The target is a thioester reductase (TE) domain-containing protein from Actinomycetes.

Target sequence: MVRIHVIDGANGFVASHLIGTLLAQGDEVIALARASAEVVRRRVADALGCLGLDESPAGRLRVRGLALDEPDLGLPFAEVFAEPCTYWHVAALVTFFPRREEELLDVNVTGSANTLSAYERHARPGSRYILVGTAYQCGLDTEGPVPEDWPSHDPPDRFRNFYEYSKRQAEIALARSRSVREGTALVARLGVMVGHSRTGRALTDYGLYDFLRVISFFARRTPGERVRIPCHPDANLHLTPVDTTVSRLVSLAAADRVRPVSHVVNGATVPVRDLFDVINAHLPIELVPATLEEIRDRPFSRFEAVVNMRAKYTAVYFRHHYEFAWRDATAPPAVTRSTLDRLISWYVREGLPE

Starting minibinder: SLKEIEEKGEEKFEKHEKEYRKLIKKVDDSDDDEEEKEEKKNKILEKALKKMMEEYNYFYYDVVDDDDDDDDNDKKRELLLKLLYKFFL

Every structure and binding outcome here came from prediction, and none was measured.

## Candidate 1: D62I and L81I

Binder D62, in helix 2, had no lasting target contact, while L81, in helix 3, nestled against target V214, F217, F218 and R310. The variant's predicted affinity decreased sharply. It could not be placed reliably on the target. Beta-branched isoleucine may have fitted the L81 site poorly, though D62I could also have been responsible.

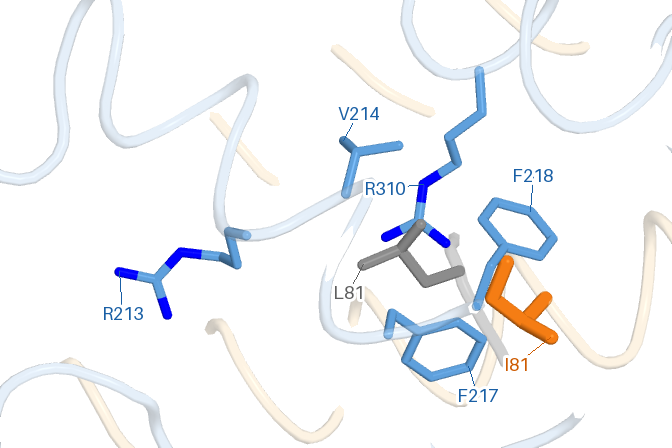
L81I beside target V214, F217, F218 and R310, with the old side chain gray, the new one orange and target residues blue. In every panel, a dashed line is a polar contact in that particular model; some don't hold up in repeat predictions, and the text doesn't count them.

## Candidate 2: L80I

Binder L80, in helix 3, rested against target R310. With L80I in place, the target was predicted to be engaged about as well as by the current lead, still the starting design. I80 lost that contact and the binder moved, giving up salt bridges to target R213. New hydrogen bonds from binder Y56 and N57 to target R310 and Y313 may have compensated.

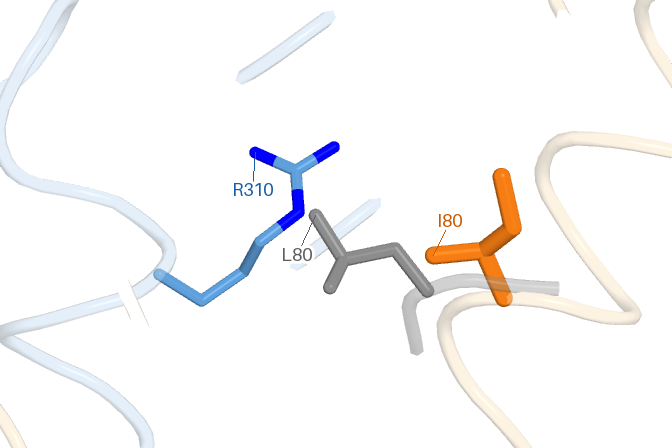
L80I beside target R310.

## Candidate 3: D62S and L81Y

These substitutions again replaced the binder's noncontacting D62 and the L81 that lay against target V214, F217, F218 and R310. Modelled binding strength persisted at about the same level. S62 made no lasting contact, and Y81 kept only target F217 and R310 as the binder repositioned. The site apparently tolerated a ring without rewarding it.

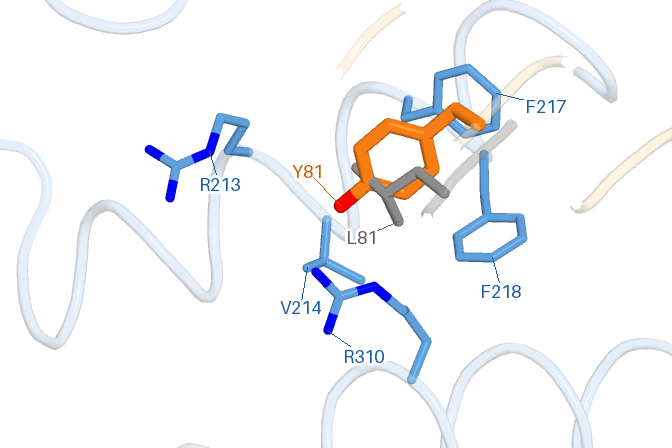
L81Y beside target V214, F217, F218 and R310.

## Candidate 4: L84Q and Y85V

In binder helix 3, L84 touched target R310, while Y85 lay against F217, F218 and R221 and hydrogen-bonded to T222 and the R221 backbone. The computed verdict was greatly reduced binding. No dependable binding mode emerged. Polar glutamine and short valine probably stripped away nonpolar contact, but their effects could not be separated.

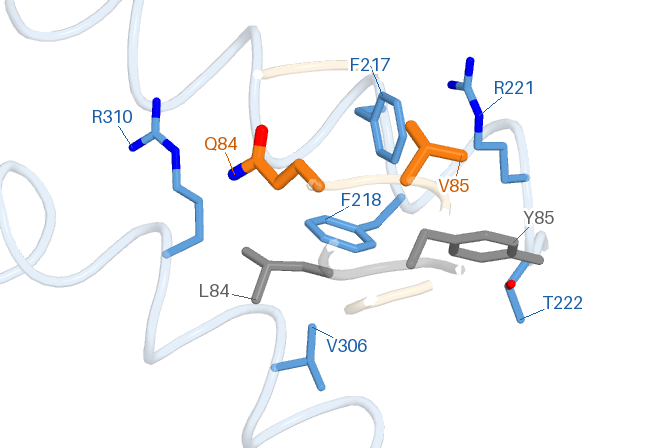
L84Q and Y85V, overlaid on the earlier design's pose, near target F217, F218, R221 and R310.

## Candidate 5: R77L and Y85F

Binder R77, in helix 3, hydrogen-bonded to the target's D205 backbone and sat near the like-charged R213. Binder Y85 held its ring against target F217, F218 and R221. The variant's predicted affinity was roughly maintained. L77 still touched R213, and F85 kept the ring contacts without the hydrogen bonds. The ring therefore seemed more important than the hydroxyl, unless reduced repulsion at 77 masked a loss.

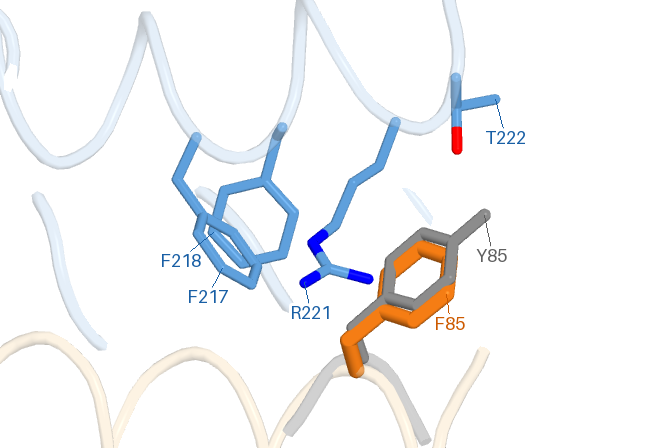
Y85F beside target F217, F218, R221 and T222.

## Candidate 6: E78F and L81W

Binder E78, in helix 3, touched target F217 and formed a salt bridge with R213, close to where L81 met V214, F217, F218 and R310. With both substitutions in place, the target was predicted to be engaged worse than by the current lead. F78 only grazed target R221, and W81 lay against F217 and R221 in an altered binding position. Tryptophan may have been too bulky for the leucine's site, and removing the acid may have added to the cost.

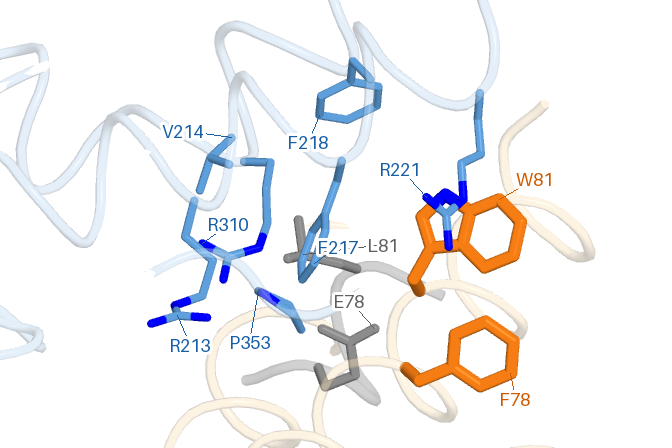
E78F and L81W near target R213, V214, F217, F218, R221 and R310.

## Candidate 7: N57E and D68K

Binder N57, in helix 2, only brushed target F97 and P98, and D68, in the following loop, had no persistent partner. For this variant, predicted binding strength grew, and it became the current lead. E57 settled against target F97, P98 and Y313 and hydrogen-bonded to Y313, suggesting that the longer side chain reached this patch better. K68 made no stable contact, but neighboring D67 and D69 gained salt bridges to target R34 and R43, so either substitution may have contributed.

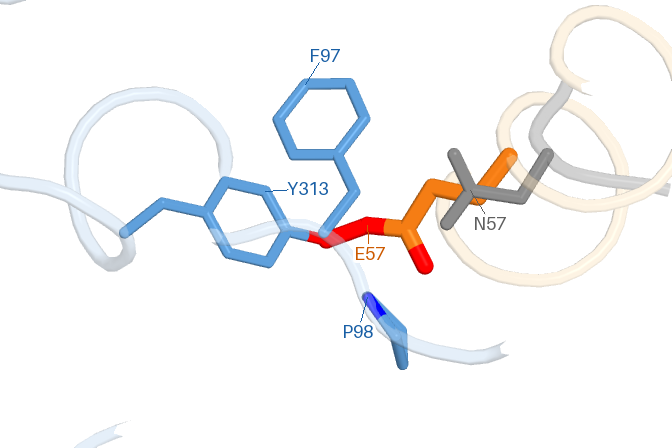
N57E beside target F97, P98 and Y313.

## Candidate 8: Y20F and L80R

Binder Y20, in helix 1, touched and hydrogen-bonded to target R302, while L80 now only skimmed R310. The modelled verdict was reduced binding. F20 kept the contact but lost the hydrogen bond, and R80 put a positive charge beside target R310. Repulsion seemed the likelier cause, since candidate 3 had lost the same hydrogen bond without an evident penalty.

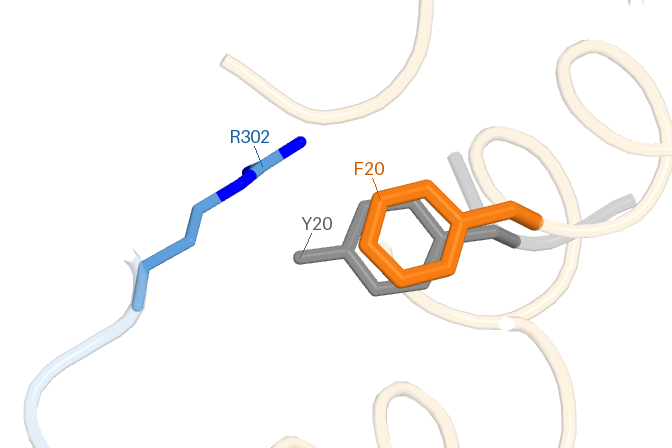
Y20F beside target R302.

## Candidate 9: L49H and Y85E

Binder L49, in helix 2, covered target A305, V306 and M309, and Y85 occupied its site at F217, F218, R221 and T222. The variant's predicted affinity decreased. H49 retained only M309. E85 stayed against the phenylalanines and formed a salt bridge with target R221, but lost tyrosine's hydrogen bonds, and binder E78 lost its own bridge to R221. Polar side chains probably suited these largely nonpolar surfaces poorly.

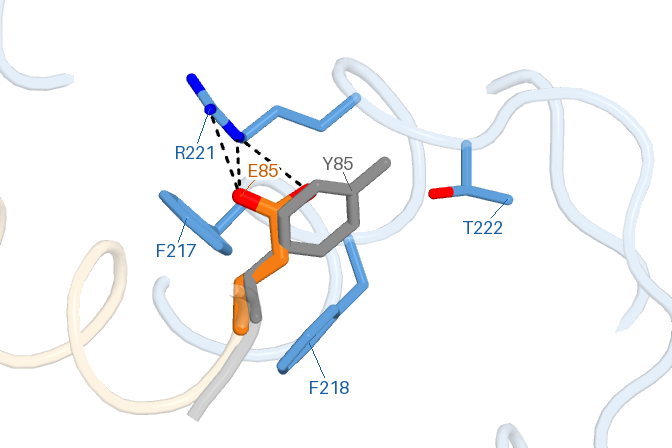
Y85E beside target F217, F218, R221 and T222.

## Candidate 10: L84A and L89Y

Binder L84 leaned on target R310, and the C-terminal L89 tucked among F218, R302, F303 and V306. With both substitutions in place, the target was predicted to be engaged far worse than by the current lead. The modelled placement was too uncertain to read contacts from. Alanine may have left a gap, or tyrosine may have crowded the L89 site.

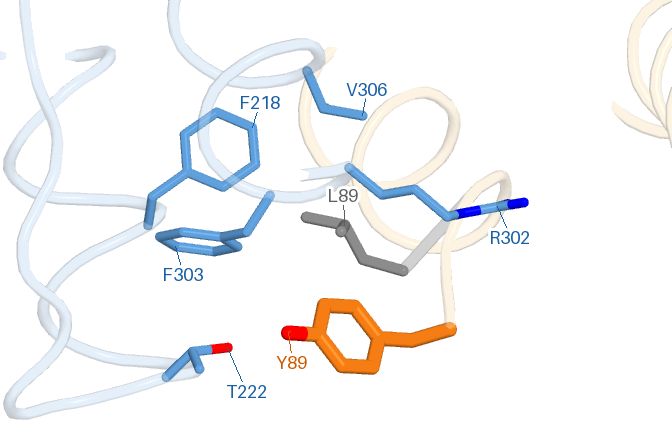
L89Y near target F218, R302, F303 and V306.

## Candidate 11: Y61N

Binder Y61, in helix 2, lay against target loop residues F97 and R100. Computed binding strength grew, and Y61N was carried into the current lead. N61 hydrogen-bonded to target R100 and the P98 backbone, while binder Y56 picked up F97 and E57 gained a salt bridge to R99. The small amide probably matched the loop's polar groups better than the ring had.

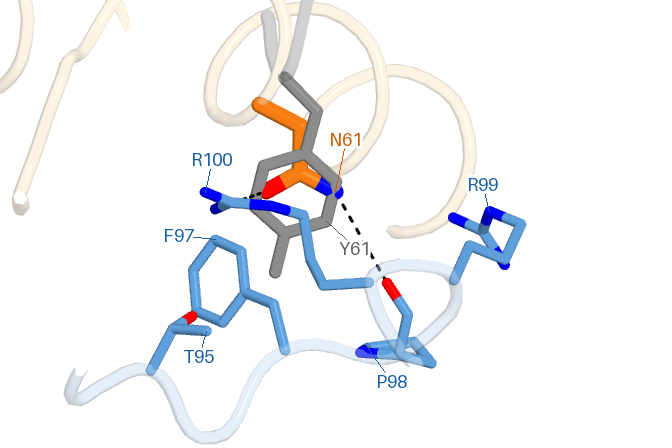
Y61N beside target F97, P98, R99 and R100.

## Candidate 12: E17N

Binder E17, in helix 1, had no sustained contact with the target. The predicted verdict was essentially unchanged binding. N17 found no partner either, which fitted a position outside the interface. Binder Y20 let go of target R302 at no apparent cost.

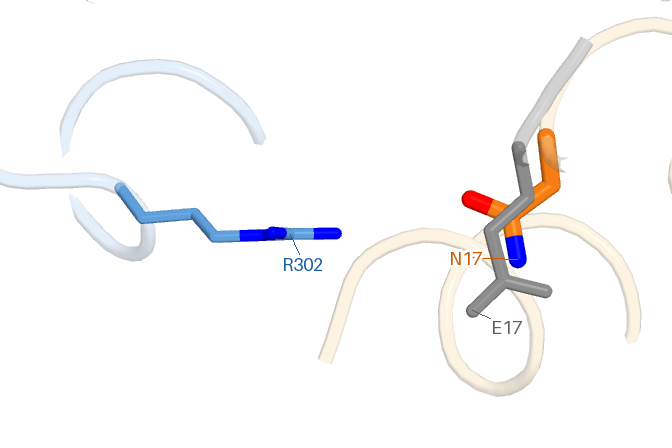
E17N with target R302.

## Candidate 13: L45F and Y58D

In binder helix 2, L45 touched target R302 and Y58 rested against R99. The variant's predicted affinity increased, making it the current lead. F45 kept the R302 contact and D58 formed a salt bridge with R99, while binder L84 and F88 gained contact with target V306. An acid plausibly suited the arginine-bearing loop, but neither substitution was tested alone.

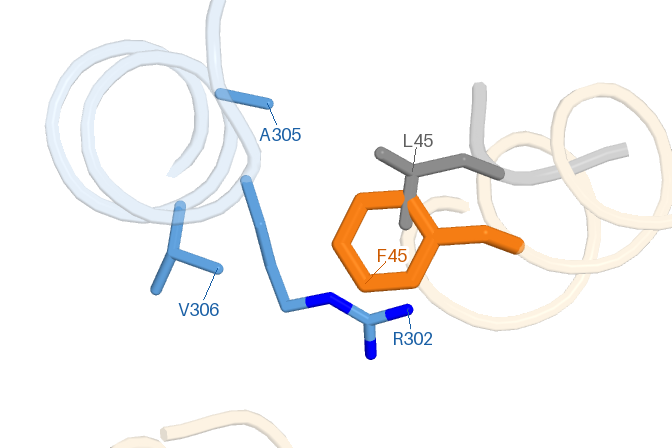
L45F near target R302, A305 and V306.

## Candidate 14: R77F and Y85L

Binder R77 now formed a salt bridge with target D205 and lay along R213, while Y85 still met F217, F218, R221 and T222. With both substitutions in place, the target was predicted to be engaged worse than by the current lead. F77 touched target R213 and V214 but lost D205, and L85 reached only F217 and F218. Because R77L with Y85F had been tolerated, losing the ring at 85 was a likely cause, though R77F could have contributed.

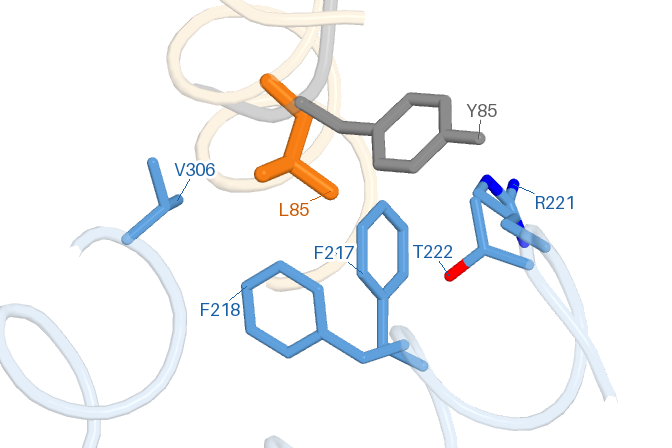
Y85L beside target F217, F218, R221 and T222.

## The final design

Candidate 13 was the best overall, carrying L45F, N57E, Y58D, Y61N and D68K. It was predicted to bind far better than the starting design, with a confidently modelled interface.

Final sequence: SLKEIEEKGEEKFEKHEKEYRKLIKKVDDSDDDEEEKEEKKNKIFEKALKKMMEEYEDFYNDVVDDDKDDDDNDKKRELLLKLLYKFFL

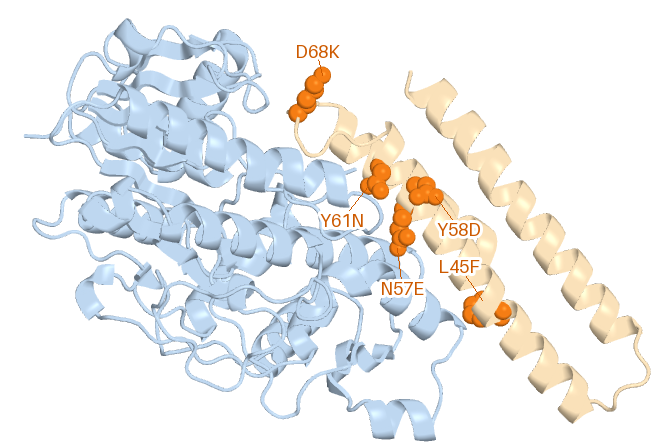
The final complex, with the target pale blue, the binder pale orange and side chains that differ from the start as orange spheres.

## What the predictions favored

The predictions favored a nonpolar core on the target's helices. Binder L49 and M53 covered the area around target M309, while L81, L84, Y85 and L89 spanned V214, F217, F218, F303 and V306. Position 85 did best with tyrosine or phenylalanine, and 81 with leucine or tyrosine. Leucine looked safest at 49, 84 and 89, although all this evidence came from paired substitutions.

Facing the target's F97 to R100 loop, the models preferred polar and acidic side chains on helix 2: glutamate at 57, aspartate at 58 and asparagine at 61. Only Y61N showed its benefit in isolation. Acids in the binder's loop also paired with target R42, R43 and R100.

The predictions argued for avoiding a positive charge at binder position 80, isoleucine or tryptophan at 81, nonaromatic residues at 85, and replacement of the core leucines with small or polar side chains.